Designing an antibody Fv against bis(5'-nucleosyl)-tetraphosphatase

The target is bis(5'-nucleosyl)-tetraphosphatase [asymmetrical] from unclassified Candidatus Peregrinibacteria: MSLILKTIGAILYRIENNQILYLLLQYPDKAWGFPKGIQDTGETFEQTAKREIWEETGIKKLELDTNHKFEFDYFCFYDGIKHHKFATLFLAKTEDKKVKISHEHLNFEWLNFEDALQKLTYDNNKRILKQAQEIIDKEKLGQ

The starting Fv, numbered sequentially along each chain: VH: EVQLVESGGGLVQPGGSLRLSCAASGFDIERFRISWVRQAPGKGLEWVASIRLFTKLIDYADSVKGRFTISADTSKNTAYLQMNSLRAEDTAVYYCARMRGKSPDDYLWGQGTLVTVSS VL: DIQMTQSPSSLSASVGDRVTITCRASQDVEVRLAWYQQKPGKAPKLLIYSTALLKSGVPSRFSGSGSGTDFTLTISSLQPEDFATYYCQQSESVPLTFGQGTKVEIK

All structures and binding changes here are computed predictions, with no measurement to confirm them.

1. How does heavy-chain R100Y with light-chain L53F/S93G compare with the starting design? It is predicted to be deleterious. Heavy-chain Tyr100 removes a like-charge pairing with target Arg51 and hydrogen-bonds to target Thr41. However, light-chain position 53 loses target Leu3, and light-chain Leu96 loses Thr41, which may outweigh the gain.

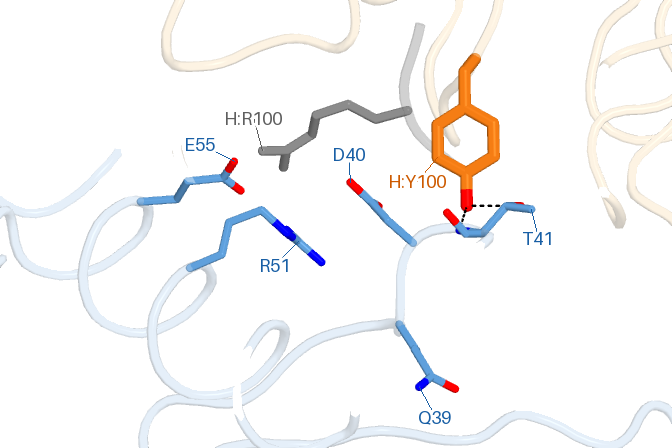
Heavy-chain R100Y near target Asp40, Thr41 and Arg51, with the old side chain gray, the new one orange and target residues blue. Only one of the repeated predictions is pictured each time, with dashes for its possible hydrogen bonds; the discussion ignores those that don't recur across predictions.

2. What does heavy-chain R31T/R52K do to the starting design? The change is computed to be strongly unfavorable, and the complex cannot be modelled reliably. Originally, heavy-chain Arg31 lies against target Trp54 and Glu55, while heavy-chain Arg52 forms salt bridges with target Asp40 and Glu55. Lysine keeps the charge but may not span both carboxylates.

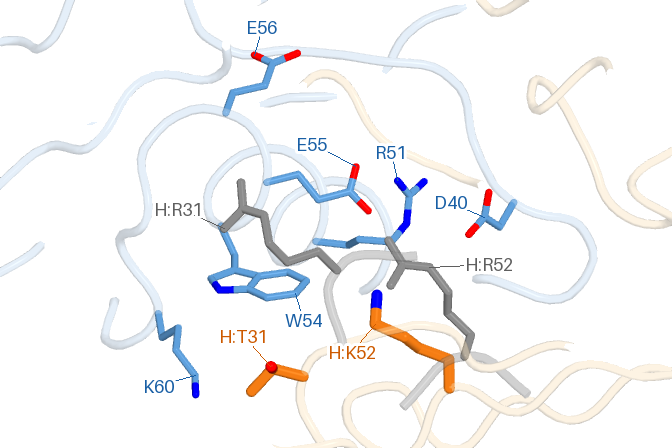
Heavy-chain R31T/R52K near target Asp40, Trp54 and Glu55.

3. Does heavy-chain R33S/L57E/G101K help? The prediction is strongly deleterious, with no trustworthy placement of the Fv. The mutant replaces heavy-chain Arg33, which hydrogen-bonds to the target's Thr41 backbone, and heavy-chain Leu57, which covers target Gly42 and Glu43. A glutamate beside Glu43 could be repelled.

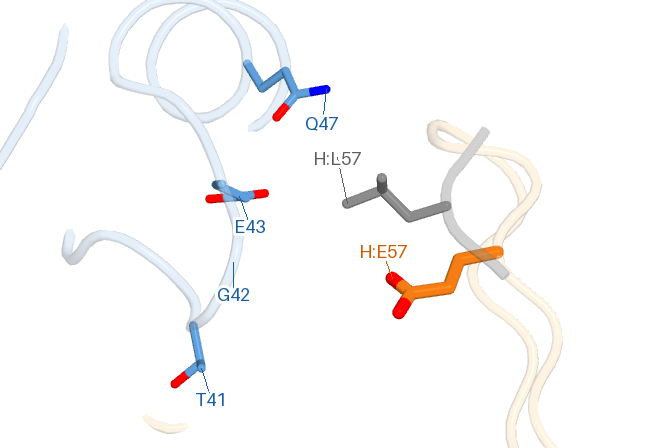
Heavy-chain L57E near target Gly42 and Glu43.

4. How does heavy-chain R33L/F54E/L57I fare? It is computed to be highly unfavorable, and its binding geometry is uncertain. In the starting design, heavy-chain Phe54 nestles among target Lys50, Arg51, Trp54 and Lys60. Glutamate complements those charges but lacks the ring that probably suits their long side chains. Heavy-chain Arg33 is also lost.

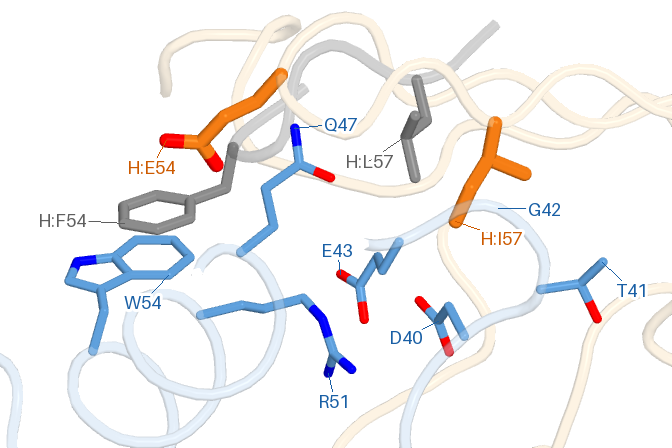
Heavy-chain F54E/L57I near target Glu43, Arg51 and Trp54.

5. What follows from heavy-chain E30R with light-chain A52G? The pair is predicted to be severely deleterious, leaving no dependable model. Arginine reverses the charge that pairs heavy-chain Glu30 with target Lys60, and glycine removes the light-chain methyl group touching target Leu3. Either could contribute.

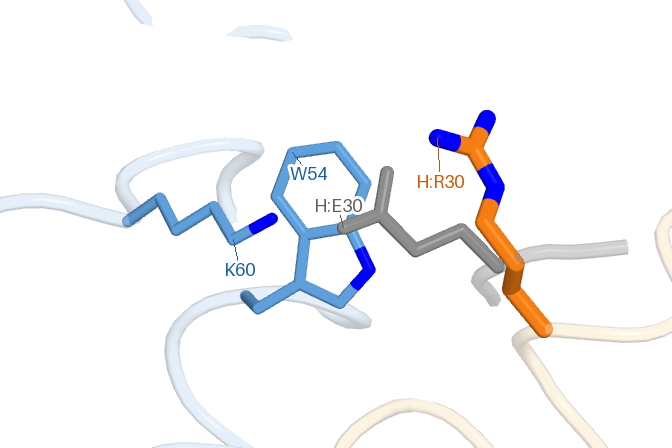
Heavy-chain E30R near target Trp54 and Lys60.

6. What is the effect of heavy-chain E30N/R52Y/G101I? It is computed to be unfavorable. Heavy-chain Asn30 stays against target Trp54 but loses the salt bridge to Lys60. Heavy-chain Tyr52 offers a hydrogen bond to target Glu55 in place of salt bridges to Asp40 and Glu55, and heavy-chain Ile101 finds no stable partner. Lost charge pairing is a plausible cause.

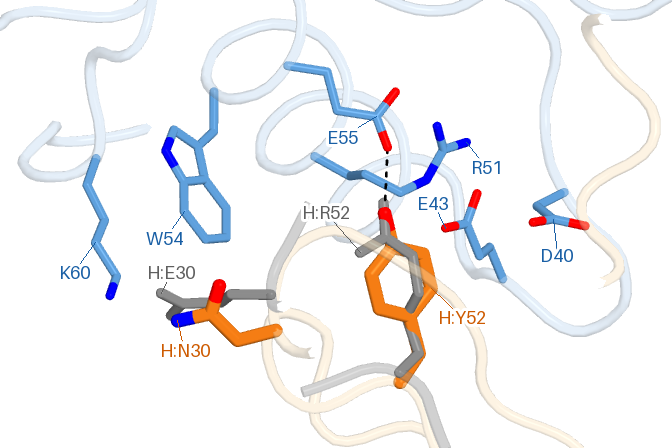
Heavy-chain E30N/R52Y near target Asp40, Glu55 and Lys60.

7. How does the starting design respond to heavy-chain R33L/L57S with light-chain A52P? The result is predicted to be strongly deleterious, and the Fv's position is unresolved. Leucine cannot make heavy-chain Arg33's hydrogen bond to target Thr41, serine offers less cover for target Gly42 and Glu43, and proline may distort the light-chain loop beside target Leu3.

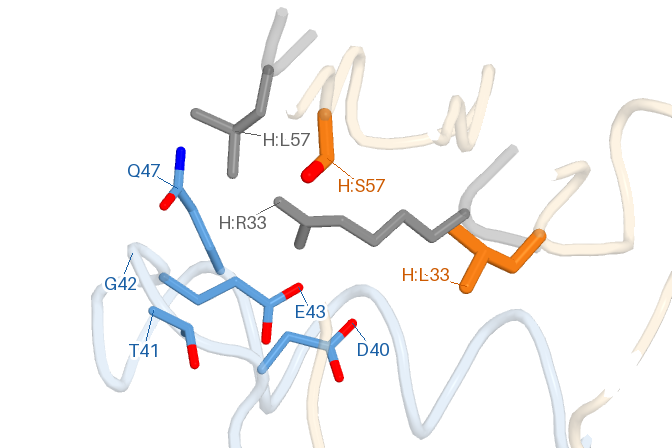
Heavy-chain R33L/L57S near target Thr41, Gly42 and Glu43.

8. What happens with heavy-chain G101P/P104Y and light-chain A52V? This mutant is predicted to be beneficial and becomes the running best. Light-chain Val52 extends alanine's contact with target Leu3 to Met1 and Ile81, apparently filling a hydrophobic patch. Heavy-chain Pro101 settles against target Asp40 and may stiffen its loop, while heavy-chain Tyr104 has no consistent contact in this model. The credit cannot be divided.

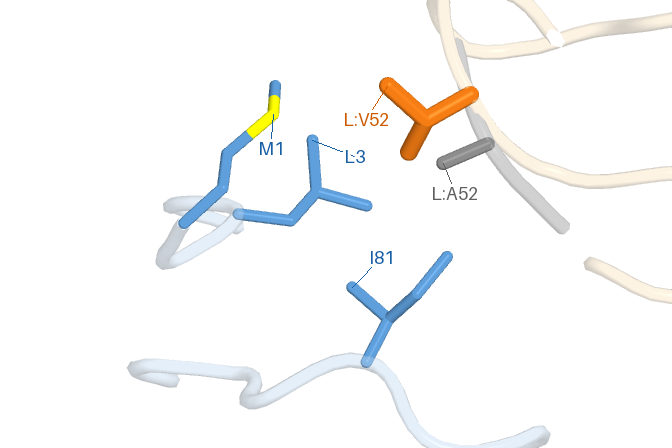
Light-chain A52V near target Met1, Leu3 and Ile81.

9. What do heavy-chain P101S and light-chain S50A/V52T do to the running best? They are computed to be unfavorable. Heavy-chain Ser101 loses target Asp40, and heavy-chain Arg100 loses a salt bridge to target Glu55. Light-chain Thr52, similar to valine in shape but more polar, only grazes target Leu3 and Ile81. A new salt bridge from light-chain Glu30 to target Lys6 apparently does not compensate.

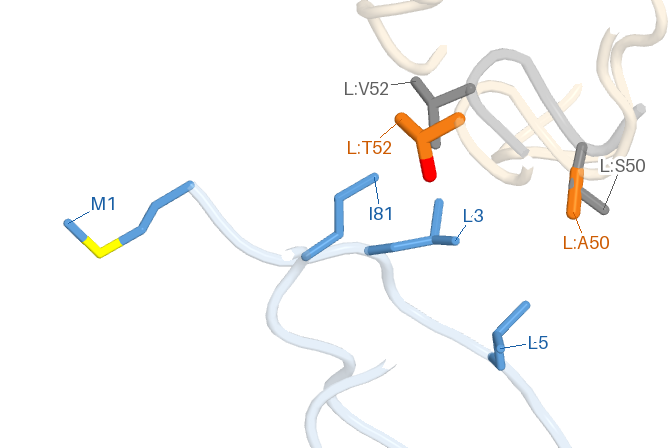
Light-chain S50A/V52T near target Met1, Leu3 and Ile81.

10. Does the running best gain from heavy-chain L57F with light-chain V52M/L96R? The combination is predicted to be strongly deleterious. Heavy-chain Phe57 adds target Gly42 and Gln47 to its contacts, but heavy-chain Thr55 stops packing against Gln47. Light-chain Met52 loses target Met1, and light-chain Arg96 trades target Thr41 for a salt bridge to Asp40. These exchanges do not readily explain so large a drop.

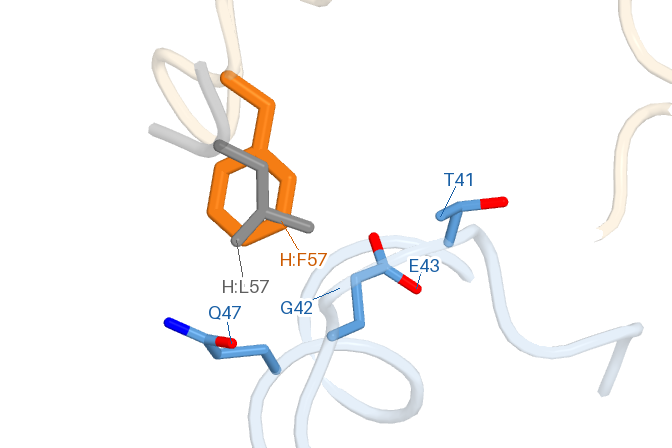
Heavy-chain L57F near target Gly42, Glu43 and Gln47.

11. What comes of heavy-chain R31K/M99Y with light-chain E30D? The mutant is computed to be favorable and is the new running best. Heavy-chain Lys31 keeps target Trp54 but gives up arginine's contacts with Glu55. Heavy-chain Tyr99 only brushes target Asp40, and light-chain Asp30 has no lasting contact. Heavy-chain Pro101 now reaches target Ile38, so the benefit may be indirect.

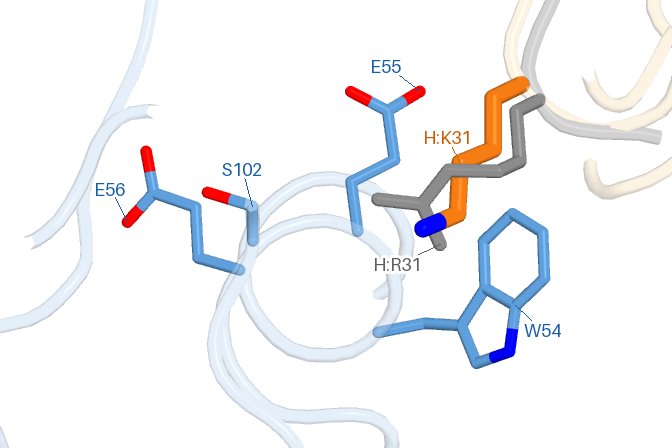
Heavy-chain R31K near target Trp54, Glu55 and Glu56.

12. How do heavy-chain E30W/Y104M and light-chain E92N perform? Together they are predicted to be highly deleterious. Heavy-chain Trp30 retains target Trp54 but cannot pair with Lys60. In the running best, heavy-chain Tyr104 touches target Tyr78 and hydrogen-bonds to Glu104, and methionine keeps only the former. Heavy-chain Pro101 and Ser103 also lose packing, so the damage probably has several sources.

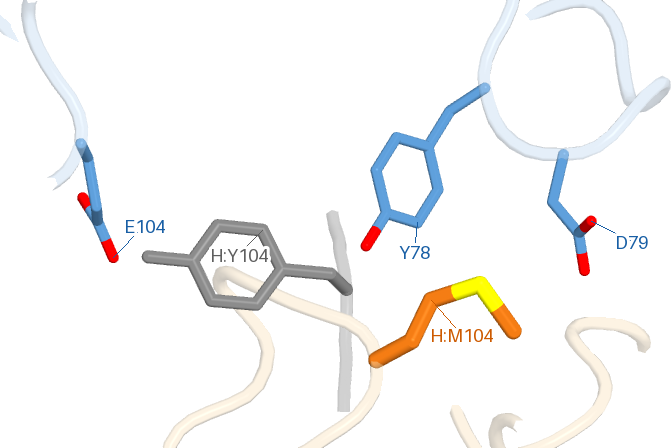
Heavy-chain Y104M near target Tyr78 and Glu104.

13. What about heavy-chain K31V/P101M? It is computed to be strongly unfavorable. Heavy-chain Val31 still meets target Trp54, but lacks a positive charge near Glu55. Heavy-chain Met101 only skims target Ile38 and loses Asp40, while heavy-chain Tyr104 loses its hydrogen bond to target Glu104. Proline may be holding this loop in shape.

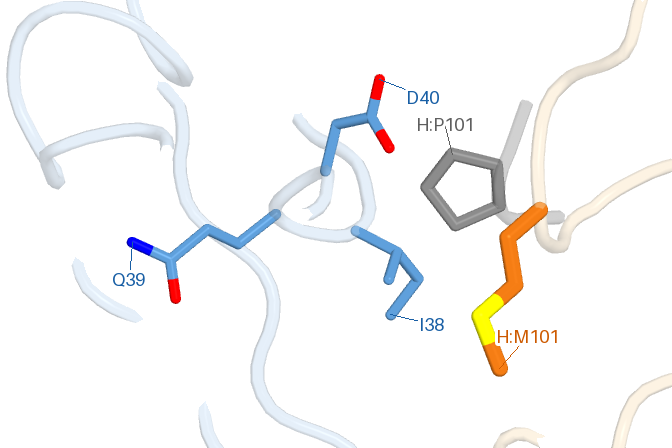
Heavy-chain P101M near target Ile38 and Asp40.

14. Where do heavy-chain F54H/S103P and light-chain L53F lead? The predicted effect is severely deleterious, with no credible arrangement of the complex. Histidine is smaller and more polar than heavy-chain Phe54, which sits against target Trp54. Proline cannot reproduce heavy-chain Ser103's hydrogen bond to target Lys85, and phenylalanine may fit target Leu3 and Ile81 less well than light-chain Leu53 does.

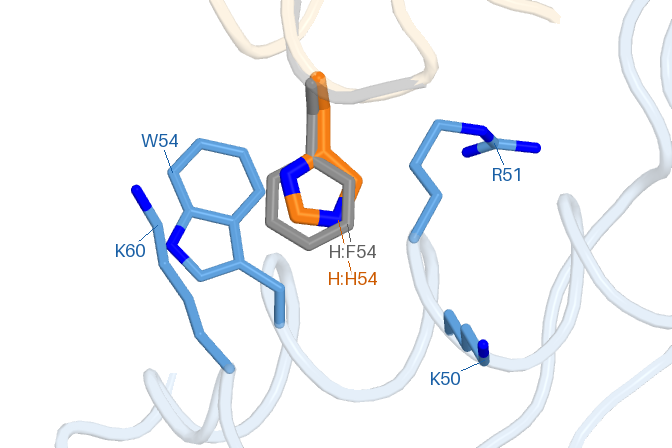
Heavy-chain F54H near target Lys50, Arg51, Trp54 and Lys60.

15. How does heavy-chain K102I/Y104F/D105A compare with the running best? It is predicted to be deleterious. Target Glu104 loses both its salt bridge with heavy-chain Lys102 and its hydrogen bond with heavy-chain Tyr104, and now lies near the like-charged heavy-chain Asp106. The loop's packing against target Tyr78 also goes. This acidic spot seems to need polar partners.

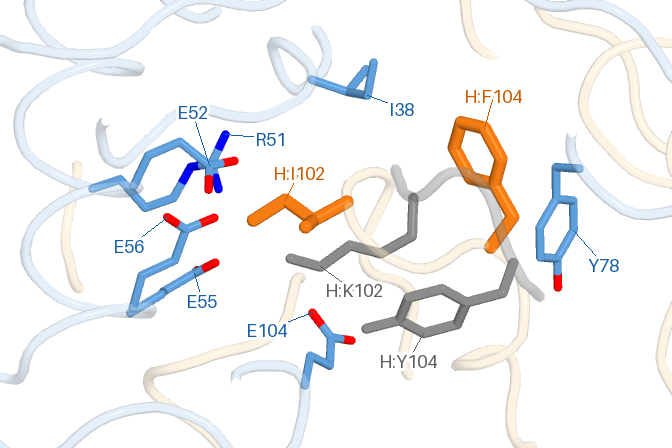
Heavy-chain K102I/Y104F near target Tyr78 and Glu104.

16. What results from heavy-chain S103D with light-chain L96F? The pair is computed to be favorable and is carried forward. Heavy-chain Asp103 keeps target Tyr78, turns serine's hydrogen bond with Lys85 into a salt bridge, and adds packing and a hydrogen bond with His83. Light-chain Phe96 rests against target Thr41 as leucine did, and light-chain Arg32 gains a hydrogen bond to Thr41. Both mutations may contribute.

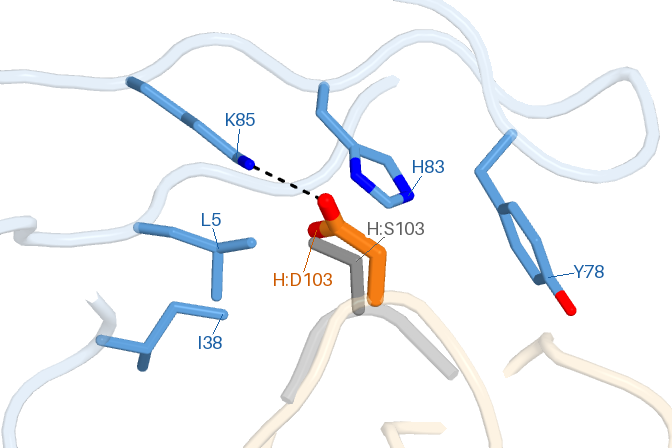
Heavy-chain S103D near target Tyr78, His83 and Lys85.

Mutant 16 is the best design overall, carrying heavy-chain R31K/M99Y/G101P/S103D/P104Y and light-chain E30D/A52V/L96F. It is predicted to be far better than the starting design, and its interface is modelled with confidence.

Its sequence is: VH: EVQLVESGGGLVQPGGSLRLSCAASGFDIEKFRISWVRQAPGKGLEWVASIRLFTKLIDYADSVKGRFTISADTSKNTAYLQMNSLRAEDTAVYYCARYRPKDYDDYLWGQGTLVTVSS VL: DIQMTQSPSSLSASVGDRVTITCRASQDVDVRLAWYQQKPGKAPKLLIYSTVLLKSGVPSRFSGSGSGTDFTLTISSLQPEDFATYYCQQSESVPFTFGQGTKVEIK

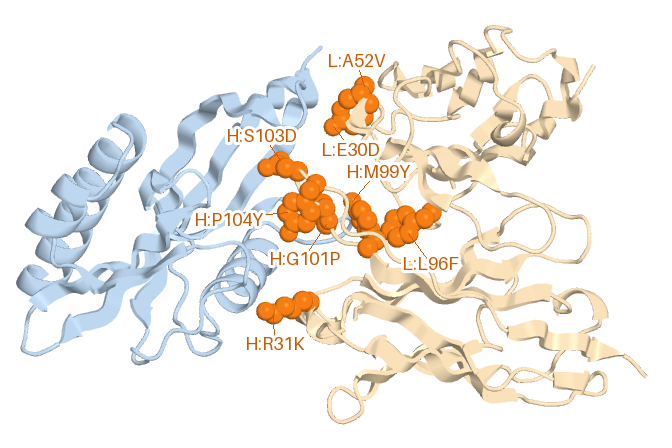
The final complex, with the target pale blue, the binder pale orange and side chains that differ from the start as orange spheres.

What does this target want from a binder? Because the mutations came in groups, each preference is an inference. Around target Trp54 and Lys60, the predictions favor heavy-chain Phe54, an acidic Glu30 and a long basic side chain at position 31. Target Asp40, Thr41 and Glu55 are served by heavy-chain Arg33, Arg52 and Arg100, with Leu57 covering target Gly42 and Glu43.

In the third heavy-chain loop, the predictions favor Pro101 against target Ile38 and Asp40, Lys102 and Tyr104 toward target Glu104, and Asp103 toward target His83 and Lys85. On the light chain, they favor the aliphatic Val52 and Leu53 at the target's Met1, Leu3 and Ile81 patch, and a hydrophobic residue at position 96 against target Thr41.

The predictions argue against removing these charge pairs, replacing heavy-chain Phe54 or Pro101, or putting a polar or longer side chain in place of light-chain Val52. An added salt bridge or bulkier ring does not by itself signal better predicted binding, especially when existing contacts are lost.